A sheet surface that mixes nonpolar side chains with small polar ones poses a double problem: a binder must cover the greasy patches while replacing the hydrogen bonds that polar groups lose as water leaves. Such is the site on this target, a DUF4286 domain-containing protein from Emticicia. All structures here are predicted, and every effect on binding is computed from them rather than measured.

Target sequence: MFLFNITFNVESGIHQQWLKWMKTHFAPAVMQTNLPTRLTILKLLTEIDNGGSTFSFQFHFNTMEDFLNFDLNHKELLLERHNIFFRGKTVQFSTLLEEIETVAP

Starting minibinder, 81 residues: SREERVYAIFEMLAEHNLARAKSLARASGRPVRALFAARFPSKGPPDRHVAFLRSRGFEVLEVERLDPDTVEIRGRIEVLP

In silico complex, binder last:
């Protein structure tokens, strides 16, 4: 199981418009590839003064092959569509981790 | 400065993204490796951005200009217990 997490910091003046776009266009388009098995969208409650609003998009992939297929064939095209409207309005950081063990309460 | 602000934002994003890796490292007592990609607004050479990431422990493997305003820096980071 692999966790691909894209975290965005979005300028405060447009964060509501950005989130609406992400939820109505970006996230559905990613999930329609049928490569991720789950998406969790988080808003970070701790923000820096001049950083705007921070949102984390966490995608789960069953295999590295599914992630590589998404990364090579879909991710950049989807992010290019985002940038038509939001170029220069976000700072982004993404990571890929392998989940080795889940411990439940 | 604008760069200092961008770097402070970046540290917050990285802290969030790597929190699970930190928990795993603590639980196992062993380092955890993560792959990363960072996208900076940058119109000129990204040398300061690369230097910033390296100073924070990121291993920089690739640098790619995606468009006149955006640079992507990719690599690995090892998260210690």
């Amino acid at each position: 199981m692999f966790l691909f997490n894209i975290t965005f910091n979005v300028e405060s003046g447009i964060h509501q418009q950005w989130l609406k776009w992400m939820k109505t266009h970006f996230a559905p388009a990613v999930m329609q590839t049928n490569l991720p098995t789950r998406l969790t969208i988080l808003k970070l409650l701790t923000e820096i003064d001049n950083g705007g609003s921070t949102f984390s998009f966490q995608f789960h992939f069953n295999t590295m092959e599914d992630f590589l297929n998404f990364d090579l064939n879909h991710k950049e095209l989807l992010l290019e569509r985002h940038n038509i409207f939001f170029r220069g309005k976000t700072v982004q950081f993404s990571t890929l981790l392998e989940e080795i063990e889940t411990v439940a309460p | 400065s604008r760069e200092e602000r961008v770097y402070a934002i970046f540290e917050m994003l990285a802290e969030h993204n790597l929190a699970r890796a930190k928990s795993l490292a603590r639980a196992s007592g062993r380092p955890v490796r993560a792959l990363f990609a960072a996208r900076f607004p940058s119109k000129g050479p990204p040398d300061r951005h690369v230097a910033f990431l390296r100073s924070r422990g990121f291993e920089v493997l690739e640098v790619e200009r995606l468009d006149p305003d955006t640079v992507e820096i990719r690599g690995r980071i090892e998260v210690l217990p």

The binder's first helix lies across the sheet around target Phe93, while its first strand pairs with the backbone of target Gln92, Ser94 and Leu96. Each variant is made from, and compared with, the best design so far, called the reference.

Serine in place of Leu13, on the binder's helix, is disfavored by the calculation. Leucine covers target Thr7, Val91, Gln92 and Phe93, whereas serine only grazes the sheet, and binder His16 loses its hydrogen bond to target Ser56. New contacts elsewhere apparently cannot make up for the missing nonpolar bulk.

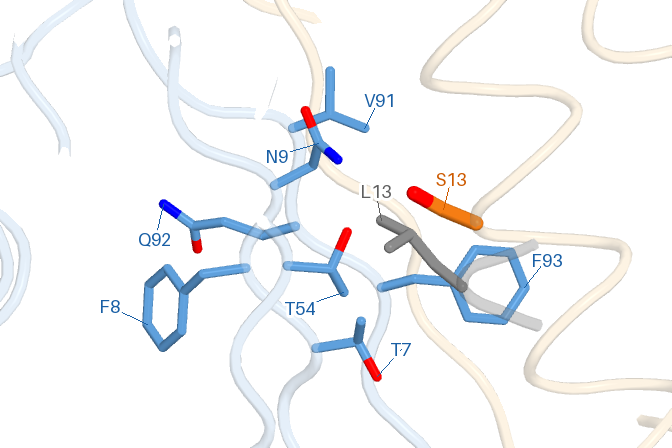
Serine (orange) in place of binder Leu13 (gray), with target residues including Thr7, Val91, Gln92 and Phe93 in blue. Dashes in these pictures mark polar contacts in a single prediction; the text goes by what most predictions agree on, which may be fewer bonds.

Threonine in place of Arg5, together with valine in place of Ala37, leaves the prediction about level. Thr5 only brushes target Asn50, against which arginine rested, and Val37 keeps the backbone pairing with target Ser94. The salt bridge from binder Arg39 to target Glu76 disappears without an evident net cost. Neither replacement is kept.

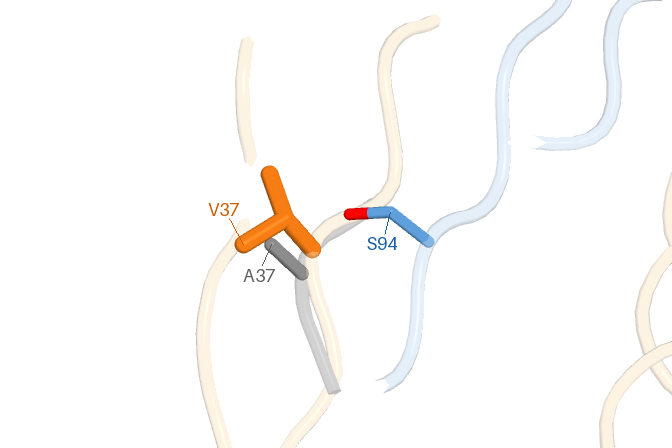
Valine in place of binder Ala37, beside target Ser94.

With lysine in place of Met12 and leucine in place of Phe36, the variant is strongly disfavored. Residue 12 moves from target Thr54 to Ile48, while Leu36 still meets target Phe93. Either the added charge or the lost aromatic ring could be responsible, and this pair cannot separate them.

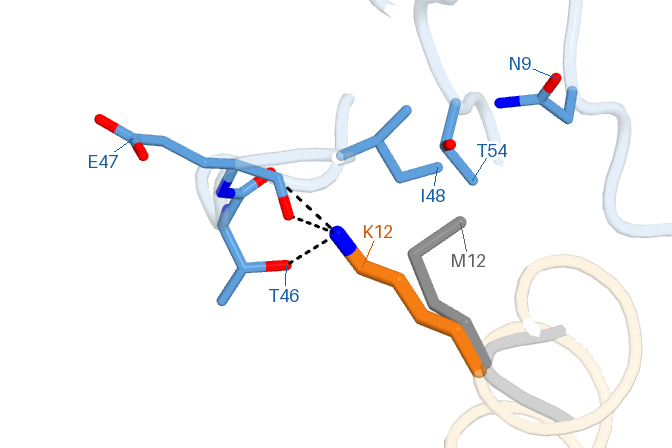
Lysine in place of binder Met12, with target residues including Ile48 and Thr54.

The calculation is largely indifferent to leucine in place of Ile9. Both isomers touch target Asn9, but leucine trades target Val91 for Asn50, which binder Arg5 gives up. It looks like an even exchange, and the reference keeps isoleucine.

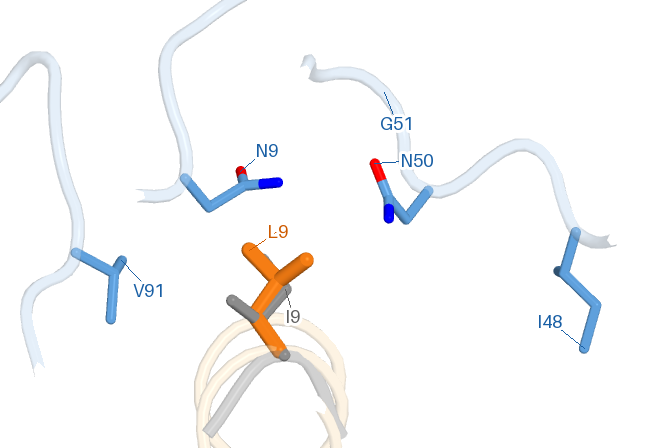
Leucine in place of binder Ile9, near target Asn9, Asn50 and Val91.

Leucine in place of Ala37, on the pairing strand, is heavily disfavored. Its hydrogen bonds to target Ser94 survive, but binder Leu35 slips off target Leu96, and binder Asn17 loses a hydrogen bond to target Asn5. Accommodating so large a side chain may shift the rest of the interface.

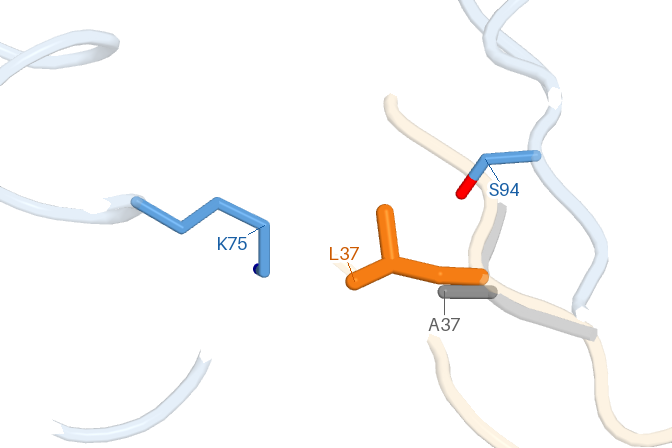
Leucine in place of binder Ala37, with target Lys75 and Ser94.

Alanine in place of Arg5 and isoleucine in place of Phe36 make a variant that the calculation disfavors. Alanine falls short of target Asn50, while isoleucine stays against target Phe93. Both variants with an aliphatic residue 36 have now lost ground, which suggests the ring matters, although each carries a second replacement.

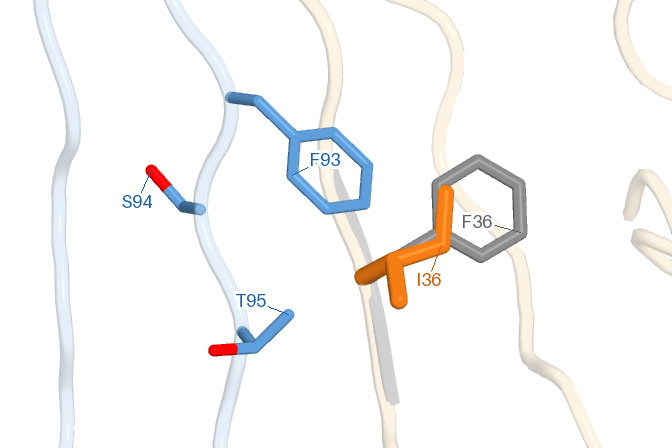
Isoleucine in place of binder Phe36, alongside target Phe93, Ser94 and Thr95.

Asparagine in place of His16 is disfavored by a wide margin. From the helix, histidine lies against target Thr7, Leu44 and Ser56 and hydrogen-bonds to the serine; asparagine retains only a glancing contact with Leu44. The smaller amide seems unable to match the ring's combination of reach, surface and polarity.

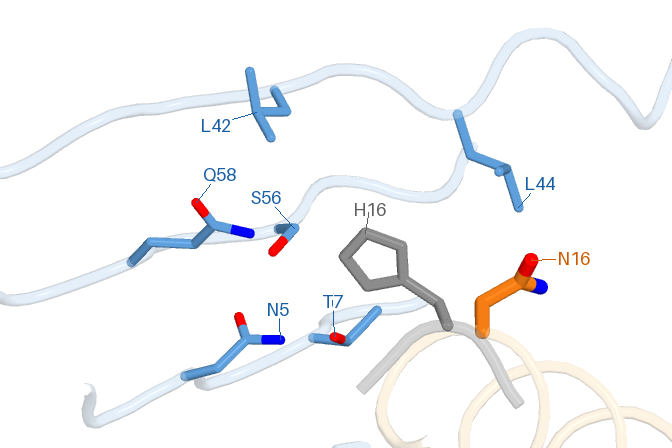
Asparagine in place of binder His16, with target residues including Thr7, Leu44 and Ser56.

Putting valine in place of Leu35 gives a disfavored variant. The backbone hydrogen bond to target Leu96 remains, but the packing against that residue is gone. Valine generally suits a strand, yet here it is probably too short.

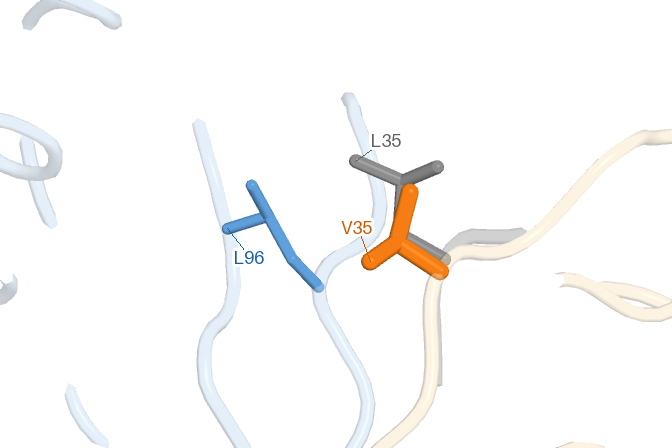
Valine in place of binder Leu35, next to target Leu96.

Leucine in place of Ala14, combined with threonine in place of Asn17, is disfavored by the calculation. Both helix positions still touch target Phe93, but threonine makes none of asparagine's hydrogen bonds to target Asn5, Thr7, Thr95 and the Phe93 backbone. An amide can donate and accept several bonds at once, so its removal is a plausible cause, though the bulk of Leu14 may contribute.

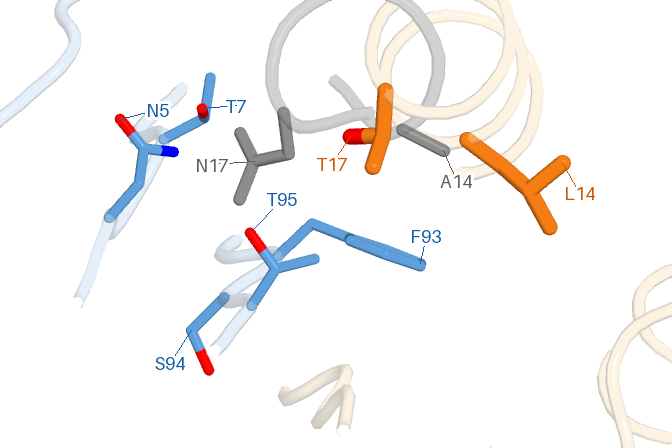
Threonine in place of binder Asn17 and leucine in place of Ala14, near target Asn5, Thr7, Phe93 and Thr95.

Tryptophan in place of Phe36 is favored by the calculation, and this variant becomes the reference. The partner is still target Phe93, and no new contact appears; binder Ala37 even loses one hydrogen bond to target Ser94. The broader indole may simply cover Phe93 better, which would fit the earlier results with leucine and isoleucine.

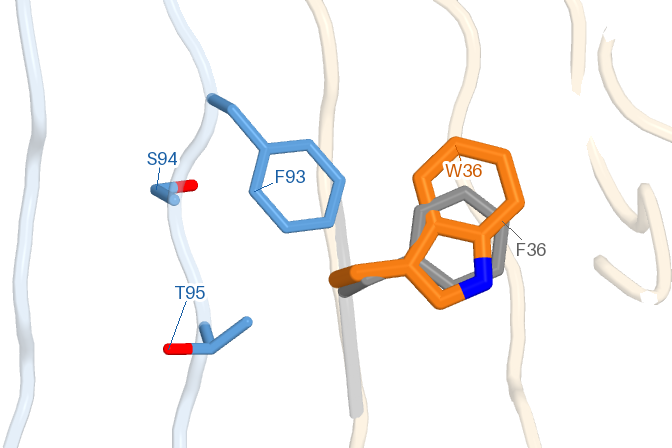
Tryptophan in place of binder Phe36, with target Phe93, Ser94 and Thr95.

On this new reference, glycine in place of Ala37 makes little difference. It preserves the pairing with target Ser94 and restores the second hydrogen bond, a gain perhaps offset by glycine's flexibility. The reference is unchanged.

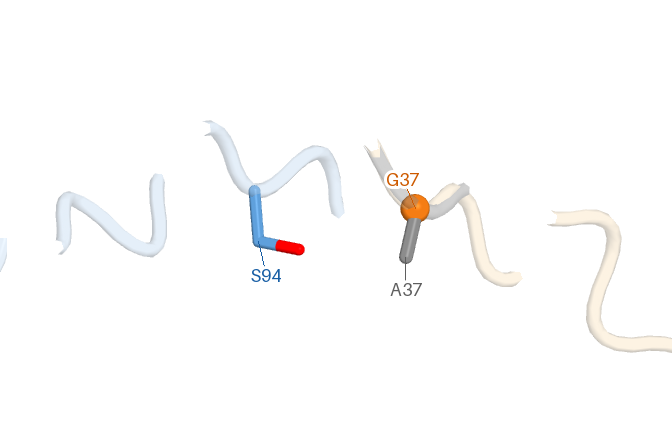
Glycine in place of binder Ala37, beside target Ser94.

Methionine in place of Arg5 comes out favored and is carried forward. In the reference, arginine only skims target Asn50, whereas methionine settles against this loop residue. Nearby, binder Ile9 shifts from target Asn50 to Gly51, and binder Leu13 picks up target Asn9. A long, uncharged side chain may fit this loop in a way that threonine and alanine cannot.

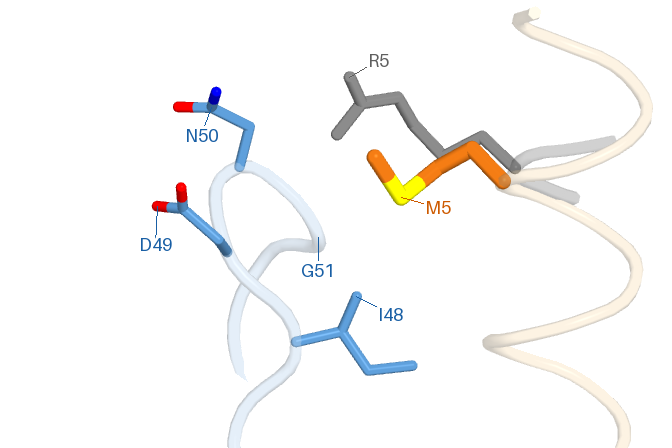
Methionine in place of binder Arg5, with target Ile48, Asp49, Asn50 and Gly51.

Leucine in place of Ala21, paired with glycine in place of Ala37, is favored, and both enter the reference. Leu21 offers a larger nonpolar surface to the same partner, target Leu97, and Gly37 again recovers the second bond to target Ser94. Binder Ala34 also gains contact with Leu97, and binder Asp67 forms a salt bridge with target Arg87. Since glycine alone was neutral, leucine is the likelier contributor, but it is never tested by itself.

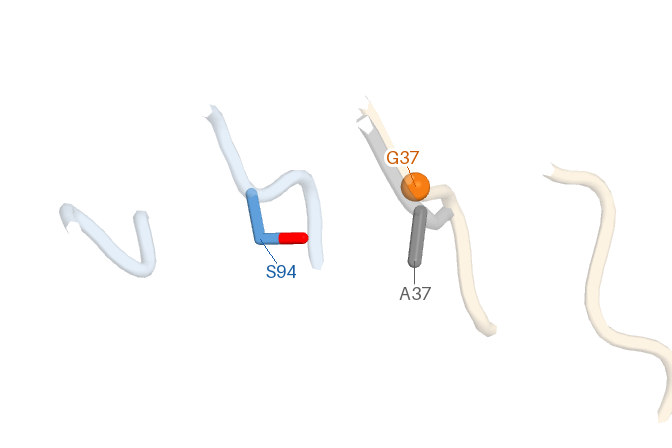
Glycine in place of binder Ala37, shown with target Ser94.

Leucine in place of Arg39 is sharply disfavored. Backbone pairing and packing with target Gln92 persist, but the salt bridge to target Glu76 goes, as does one between binder Arg2 and target Glu11. Removing the like charge near target Lys75 evidently does not compensate. An earlier variant lost the Glu76 bridge without penalty, so wider changes, including binder His16 leaving target Leu44, may share the blame.

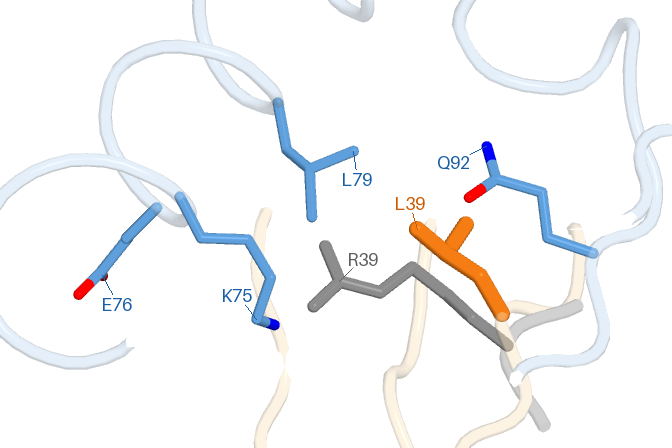
Leucine in place of binder Arg39, with target Lys75, Glu76, Leu79 and Gln92.

Histidine in place of Arg20 is neither favored nor disfavored, and is not retained. Arginine makes only marginal contact with target Asn5, Gln58 and Thr95, and histidine has no consistent partner, so there seems little to lose at this helix position.

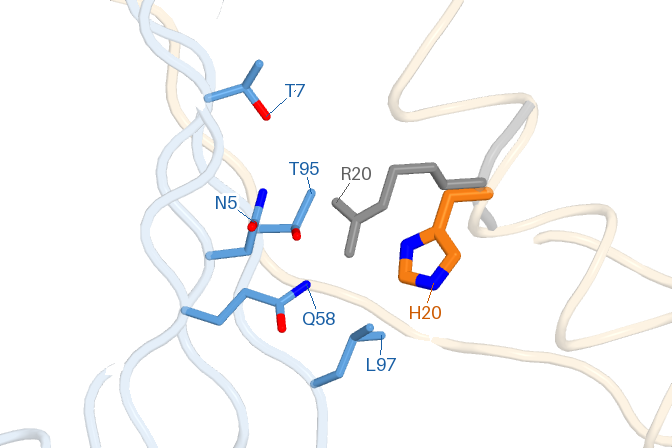
Histidine in place of binder Arg20, with target residues including Asn5, Gln58 and Thr95.

Methionine in place of Arg2 with proline in place of Arg39 is a combination the calculation disfavors. Met2 gives up the salt bridge to target Glu11 and a hydrogen bond to the target Gly88 backbone. Proline, lacking both a charge and a backbone NH, still touches target Gln92 but loses the pairing with it and the bridge to Glu76. Binder Ala38, Phe40 and Pro41 also lose their packing, although the cost cannot be assigned to one replacement.

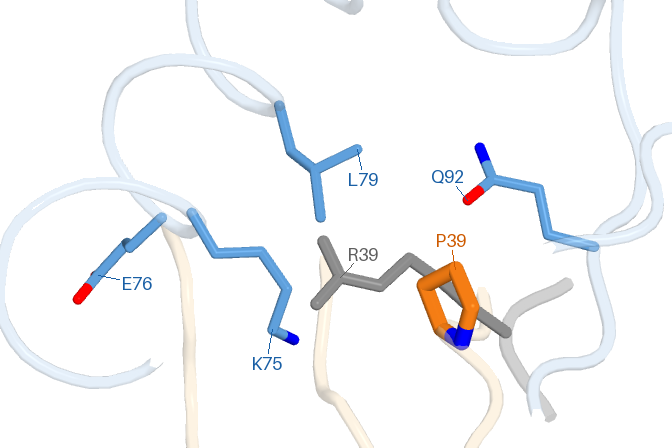
Proline in place of binder Arg39, with target Lys75, Glu76, Leu79 and Gln92.

The best design overall carries Met5, Leu21, Trp36 and Gly37. The calculation strongly favors it over the start, and its interface is predicted with confidence.

Final sequence: SREEMVYAIFEMLAEHNLARLKSLARASGRPVRALWGARFPSKGPPDRHVAFLRSRGFEVLEVERLDPDTVEIRGRIEVLP

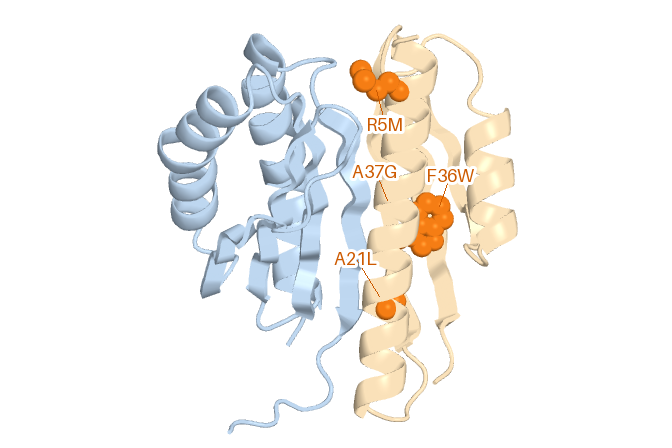
The final complex, with the target in pale blue, the binder in pale orange and the side chains that differ from the start as orange spheres.

For this target, the predictions favor a binder strand that pairs through positions 35, 37 and 39, beside a helix that covers the sheet. On the strand, they prefer leucine at 35 to reach target Leu96, a large aromatic at 36 against target Phe93, a small residue at 37, and arginine at 39 near target Glu76. On the helix, they favor leucine at 13 and histidine at 16, and probably a hydrogen-bonding asparagine at 17 and leucine at 21. Methionine is preferred at 5, although its contact with target Asn50 is not a firm feature of the final model. Positions 9 and 20 tolerate the replacements tried. The changes to avoid are shortening residues 13, 16 or 35, putting leucine at 37 or 39 and, on less direct evidence, removing the ring at 36 or interrupting the paired strand with proline.